The target was a CopG family transcriptional regulator from Sediminispirochaeta.

Target sequence: MEKRLGFIGIIIENRNETAGKVQELLTDFGDQIVCRTGVPYREKGLSVITLIVDTTTDALGSLTGKLGAIEGVSVKSSLAKK

Starting binder: SDSEIVEVPITLRPVSQEMLEEIKELAIEALEEVDNELFKIQILAIIKIIEALLKNGYTGPVNKRIKVSADDYDIDIQGIEIDGIYFPVN

The predicted pose of the binder on its target:
């Protein structure tokens, strides 16, 4: 019983290179994503992605750490309470 | 007339009704924690879709693009059609 529901919010500065890096990470994580809304790229302004995931604390930390290391990407996450 | 309509893609894989309830609770908590307008819009869309699924006994999958007015967080969803099935959102 290691998996918990979690929220991940991702803000991406609107650049193709940044959006591509984010999408690659999300593709690798894809089997743990229960719900996704938003797109990694918008022509103007910021891109915002909201994810609901079913994952472990370790996997969430690895993903958010990798996302946050990308210049122009801000990440907010939380796991379901309990 | 000056409102910007944002098309928000949303995907939801098939889940149980119990998991839909849990996701809704998480989304409501996340809504209270975020300040970004686009996060709020996306989280509200998730909540409304889940409410419609629960009301109609449907548990996914969902793959839709939803139109949302970005000016006032107004999500203009009277209902959602998924795979030819209409789900009212009230």
């Amino acid at each position: 019983m290691e998996k918990r529901l979690g929220f991940i919010g991702i803000i991406i500065e609107n650049r193709n290179e940044t959006a591509g890096k984010v999408q690659e990470l999300l593709t690798d994580f894809g089997d743990q994503i229960v719900c996704r809304t938003g797109v990694p790229y918008r022509e103007k302004g910021l891109s915002v992605i909201t994810l609901i995931v079913d994952t472990t604390t370790d996997a969430l930390g690895s993903l958010t750490g990798k996302l946050g290391a990308i210049e122009g990407v801000s990440v907010k996450s939380s796991l379901a309470k309990k | 007339s000056d409102s910007e309509i944002v098309e928000v893609p949303i995907t939801l894989r098939p889940v149980s009704q119990e998991m839909l309830e849990e996701i809704k609770e998480l989304a409501i908590e996340a809504l209270e924690e975020v300040d970004n307008e686009l996060f709020k819009i996306q989280i509200l869309a998730i909540i409304k879709i889940i409410e419609a699924l629960l009301k109609n006994g449907y548990t996914g999958p969902v793959n839709k693009r939803i139109k949302v007015s970005a000016d006032d967080y107004d999500i203009d969803i009277q209902g959602i059609e998924i795979d030819g099935i209409y789900f009212p959102v009230n």

All structures and all shifts in binding were predicted by computation, and none was checked experimentally.

## Mutant 1

I10W, L12W, L38Y and Q42S were predicted to weaken binding greatly relative to the starting binder. Tyr38 reached more target residues, but neither tryptophan kept its predecessor's packing around target Cys35, and Ser42 lost hydrogen bonds to target Val48 and Thr50. The binder shifted and its first strand lost backbone pairing with target Arg36 and Gly38, possibly because the tryptophans were too bulky.

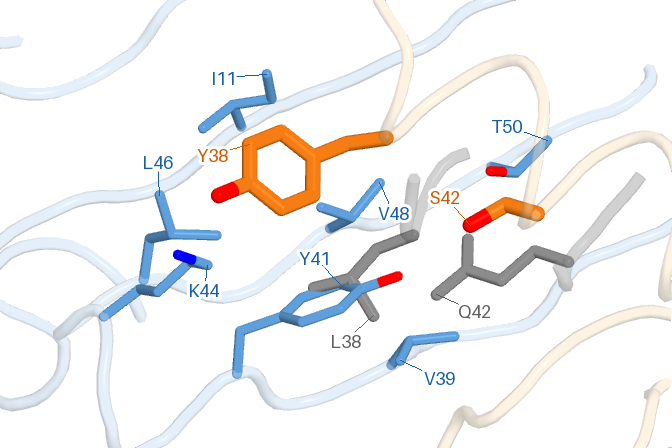
Q42S and L38Y (old side chains gray, new orange) near target Tyr41, Val48 and Thr50 (blue). These views use one predicted model apiece and draw its polar contacts as dashes; the description keeps to bonds found in a majority of the models.

## Mutant 2

T11W and E29Y left predicted affinity about level with the starting binder, which was retained. Trp11 kept the backbone bond to target Arg36 and added packing on target Ile33, Val34 and Cys35, without evident benefit. Tyr29 only grazed target Ser78.

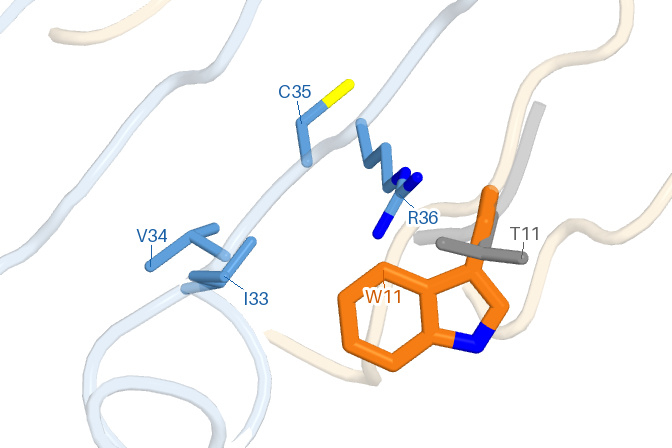
T11W beside target Ile33 through Arg36.

## Mutant 3

V8I, P9D and Q42S were computed to be favorable and were carried forward. On the binder's first strand, the longer Ile8 turned marginal contact into packing against target Thr37 and Val39, while Asp9 preserved pairing with target Gly38. Ser42 gave up the glutamine's hydrogen bonds, which were apparently dispensable here.

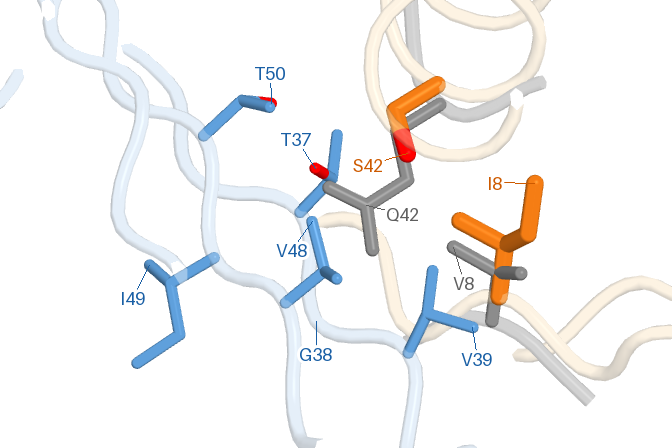
Q42S and V8I near target Thr37, Val39, Val48 and Thr50.

## Mutant 4

M19R and I82V made little computed difference to mutant 3 and were not kept. Arg19, in the first helix, gained a salt bridge to target Asp54 and packing on target Leu5, perhaps offset by the cost of desolvating the charges. Binder position 82 had no stable target contact before or after.

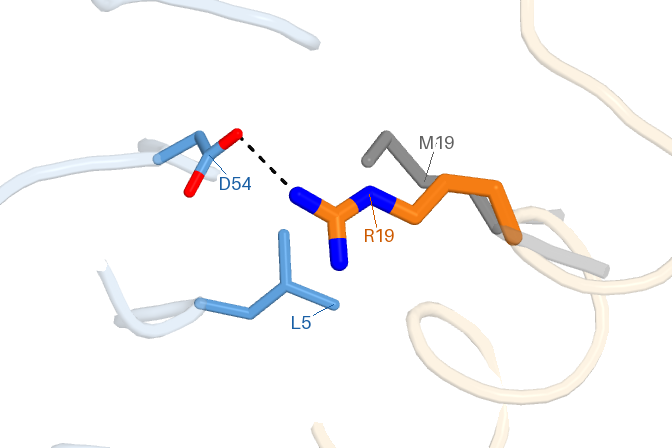
M19R with target Leu5 and Asp54.

## Mutant 5

With I8Y, R13L, L26I and L38F, predicted affinity fell far below that of mutant 3. Leu13 could not reproduce the arginine's hydrogen bonds to the target backbone at Asp31 and Ile33. Tyr8 lost target Thr37, Ile26 lost target Ile52, and Phe38 traded target Val39 for Lys44 and Leu46. Several losses may have contributed.

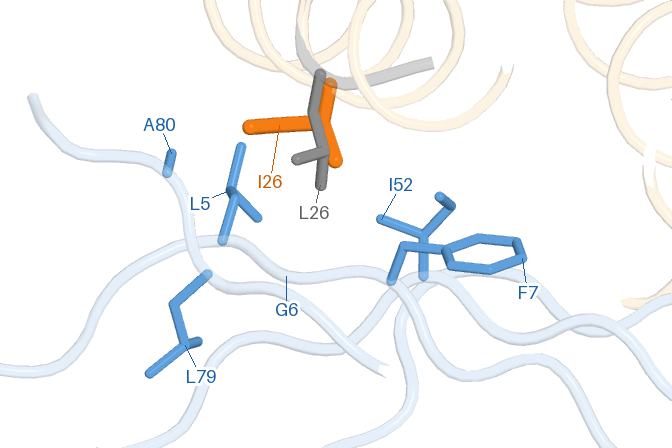
L26I among target Leu5, Phe7, Ile52 and Ala80.

## Mutant 6

D9N, L12V, I23A and A30G underperformed mutant 3 in silico. Asn9 preserved strand pairing, but the other changes shortened nonpolar side chains. Val12 lost target Val34, Ala23 scarcely reached target Leu5 and Ile52, and Gly30 lost target Phe7. Reduced hydrophobic burial was a likely cause.

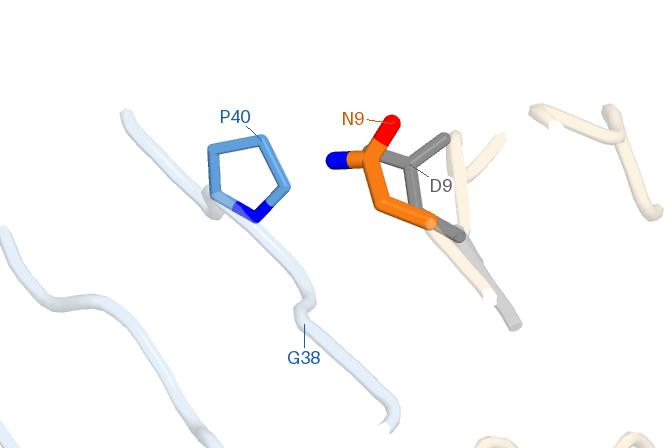
D9N near target Gly38 and Pro40.

## Mutant 7

E4R, I10F, F39M and Q78G were predicted to stabilize the complex, giving the best design so far. Flexible Met39, in the second helix, gained target Phe7 in place of Thr50, and Phe10 packed against target Cys35 instead of Thr37. Arg4 lost the contacts with target Tyr41 but removed a likely repulsion from target Glu43. Binder position 78 stayed outside the interface. No single change could be credited.

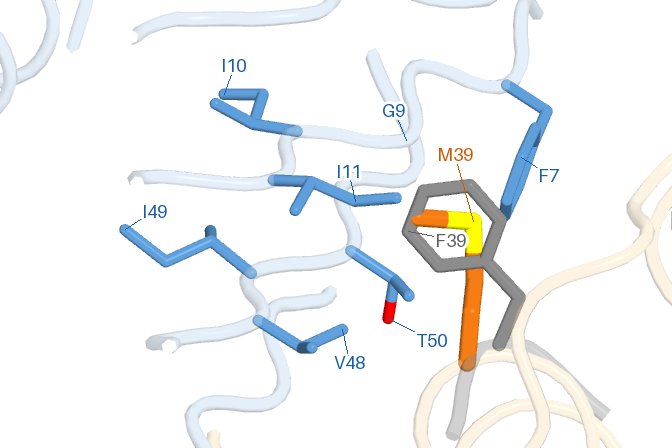
F39M among target Phe7, Gly9, Ile11 and Val48.

## Mutant 8

E7V, L12F, R13F and R65A were computed to be unfavorable against mutant 7. Phe12 made firmer contact with target Val34 and Cys35, and binder positions 7 and 65 remained peripheral. Phe13, however, lost hydrogen bonds to the target backbone at Gly30, Asp31 and Ile33, again suggesting a need for arginine's donor groups.

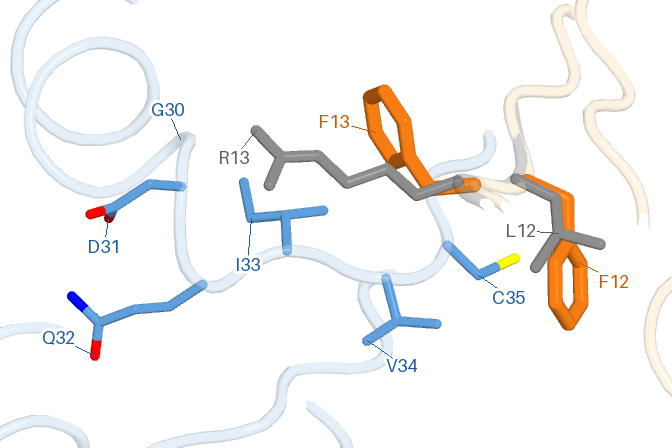
R13F and L12F beside target Gly30 through Cys35.

## Mutant 9

T11W, A30L and I46H were predicted to destabilize the mutant 7 complex severely. The contacts did not explain this: Trp11 added packing, Leu30 still met target Phe7, and His46 gained a hydrogen bond to target Thr37. Since T11W had been tolerated earlier, crowding by Leu30 or burial of polar His46 seemed more plausible.

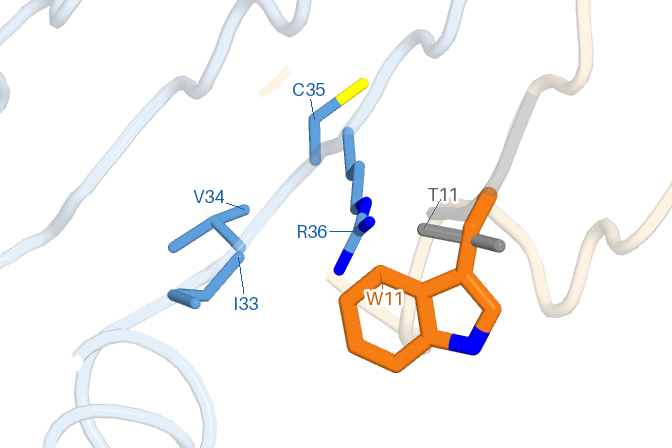
T11W with target Ile33, Val34, Cys35 and Arg36.

## Mutant 10

E29R, S42D and R65E lowered predicted affinity relative to mutant 7. Arg29 added target Ala80, and Glu65 made no lasting contact. Unlike the loosely engaged serine, Asp42 hydrogen-bonded to target Tyr41 and packed against target Val39, Val48 and Thr50, where a charge may have been costly to bury.

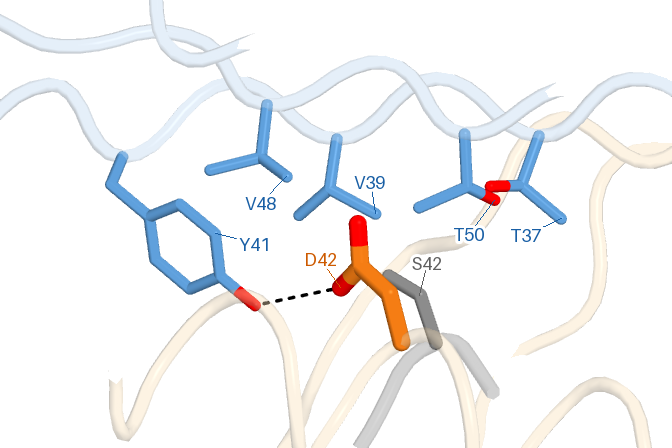
S42D among target Val39, Tyr41, Val48 and Thr50.

## Mutant 11

E22D and N36Q were computed to be neutral, so mutant 7 remained the best design so far. Both changes preserved chemistry and contacts: Asp22 still brushed target Leu5, and Gln36 still rested on target Ile11.

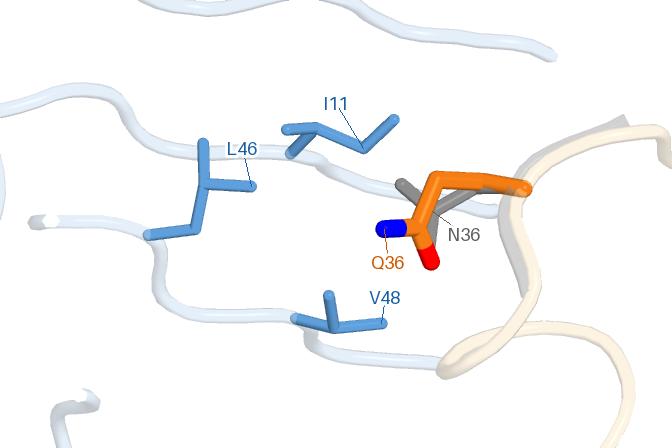
N36Q near target Ile11, Leu46 and Val48.

## Mutant 12

I8N and T11W were predicted to weaken binding compared with mutant 7. Asn8 packed against target Gly38 rather than Thr37, and binder Val6 lost target Val39. Trp11 made the same contacts as in neutral mutant 2, pointing to the loss of hydrophobic Ile8 as the likelier cause.

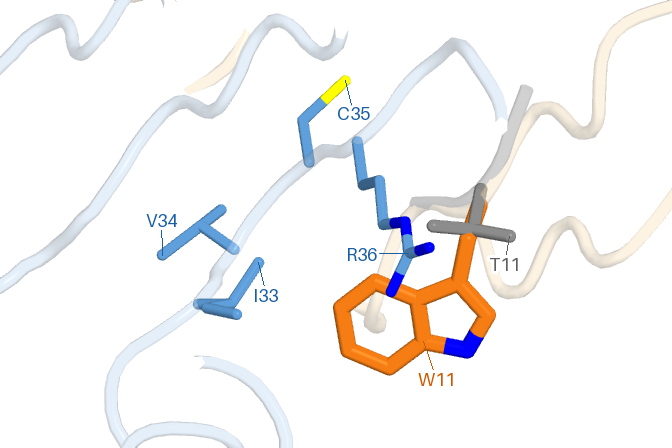
T11W alongside target Ile33 through Arg36.

## Mutant 13

V6Y and N36F outperformed mutant 7 in silico and were carried forward. Tyr6 contacted target Val39, as valine had. Phe36, in the loop before the second helix, extended from target Ile11 to Tyr41, Leu46 and Val48. Covering this hydrophobic patch plausibly gave the gain, although the changes were not tested separately.

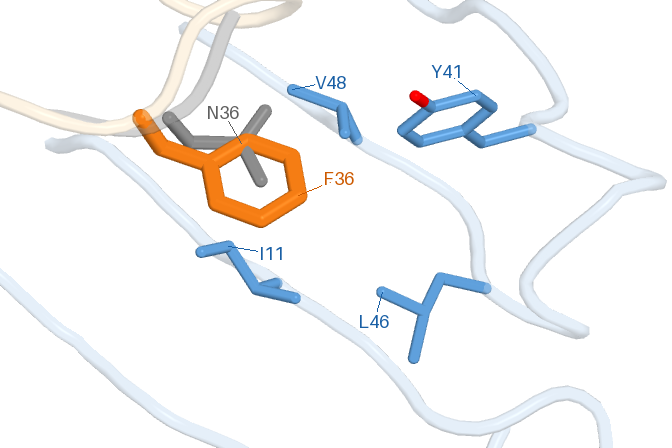
N36F with target Ile11, Tyr41, Leu46 and Val48.

## Mutant 14

I8L and E29R roughly matched mutant 13 in silico and were not kept. Leu8 held target Thr37 but lost Val39, while Arg29 gained a hydrogen bond to the backbone of target Leu79. The effects were presumably small or offsetting.

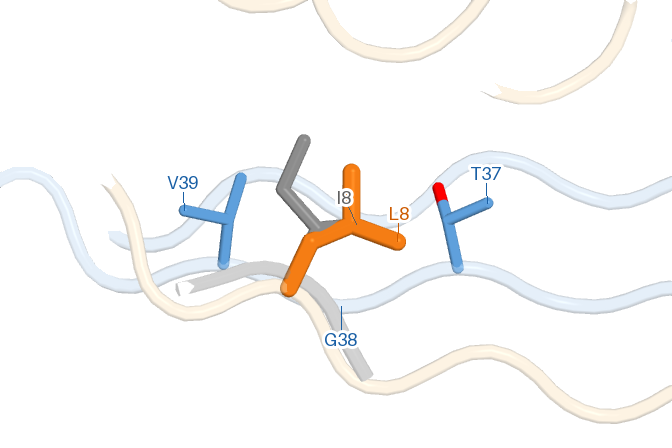
I8L beside target Thr37, Gly38 and Val39.

## Mutant 15

After E22V, E29F and S42L, predicted affinity fell below that of mutant 13. Each turned glancing contact into packing: Val22 on target Leu5, Phe29 on target Ser78, and Leu42 on target Val39, Val48 and Thr50. These contacts left the decline unexplained.

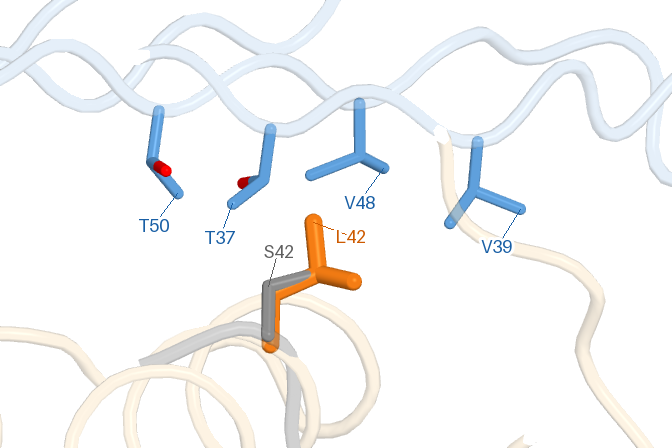
S42L among target Thr37, Val39, Val48 and Thr50.

## Mutant 16

R4M, R13Y, L26T and M39V were predicted to destabilize the mutant 13 complex. Met4 lay off the interface, and Tyr13 lost the arginine's side-chain hydrogen bonds. Thr26 retained only target Phe7 and Ala80, and Val39 only target Gly9, suggesting that these short, branched side chains underfilled the interface.

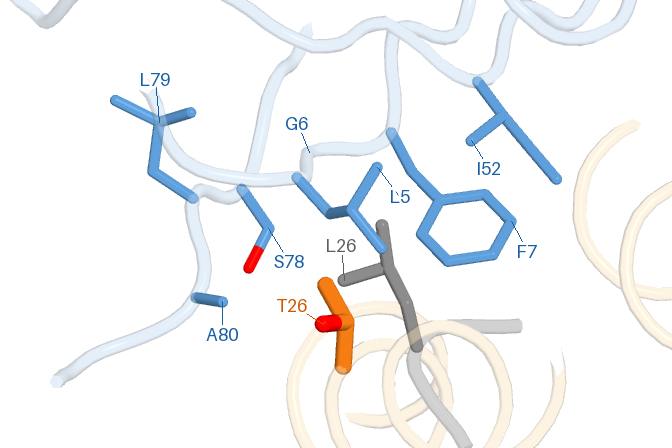
L26T near target Leu5, Phe7, Ile52 and Ala80.

## Mutant 17

D9S, F10Y, E22Q and A30D left predicted binding about equal to that of mutant 13. Ser9 kept strand pairing, Tyr10 added target Thr37, and Gln22 remained marginal. Asp30 kept target Phe7 and hydrogen-bonded to target Ser78, which may have compensated for introducing a charge.

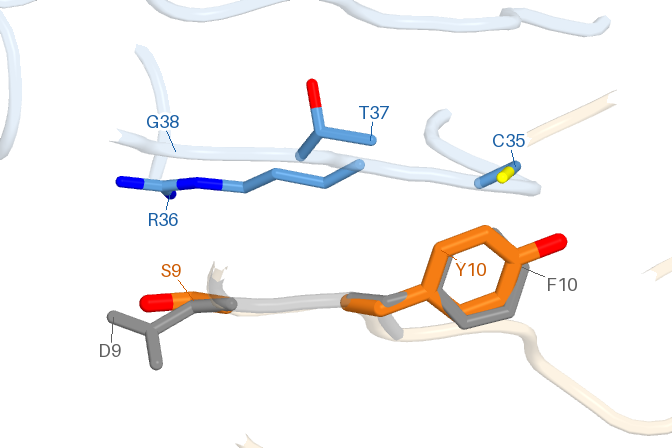
D9S and F10Y beside target Cys35 through Gly38.

## Resulting design

Mutant 13 was the best overall and far outperformed the starting binder in silico. It carried E4R, V6Y, V8I, P9D, I10F, N36F, F39M, Q42S and Q78G.

Final binder: SDSRIYEIDFTLRPVSQEMLEEIKELAIEALEEVDFELMKISILAIIKIIEALLKNGYTGPVNKRIKVSADDYDIDIGGIEIDGIYFPVN

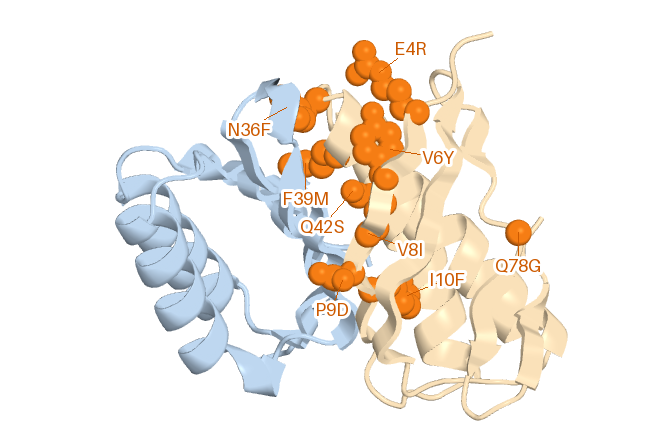
The final complex, with the target pale blue, the binder pale orange and side chains differing from the start as orange spheres.

Because changes came in groups, preferences at single positions were inferred. The predictions favored a binder strand paired with target Arg36 and Gly38 through the backbone of positions 11 and 9, whose side chains could vary. Alongside, they favored Ile or Leu at binder position 8, Phe or Tyr at 10, Leu at 12, and Arg13 donating hydrogen bonds to the target backbone around Asp31.

Over the target's hydrophobic sheet, the predictions favored binder Ile23 and Leu26 near target Ile52, Met39 spanning target Phe7, Ile11 and Val48, an aromatic ring at binder position 36, and a small serine at 42. They disfavored designs that replaced binder Arg13, shortened the nonpolar anchors, or introduced tryptophans at 10 and 12, Asn or Tyr at 8, Asp or Leu at 42, or Leu30 together with His46.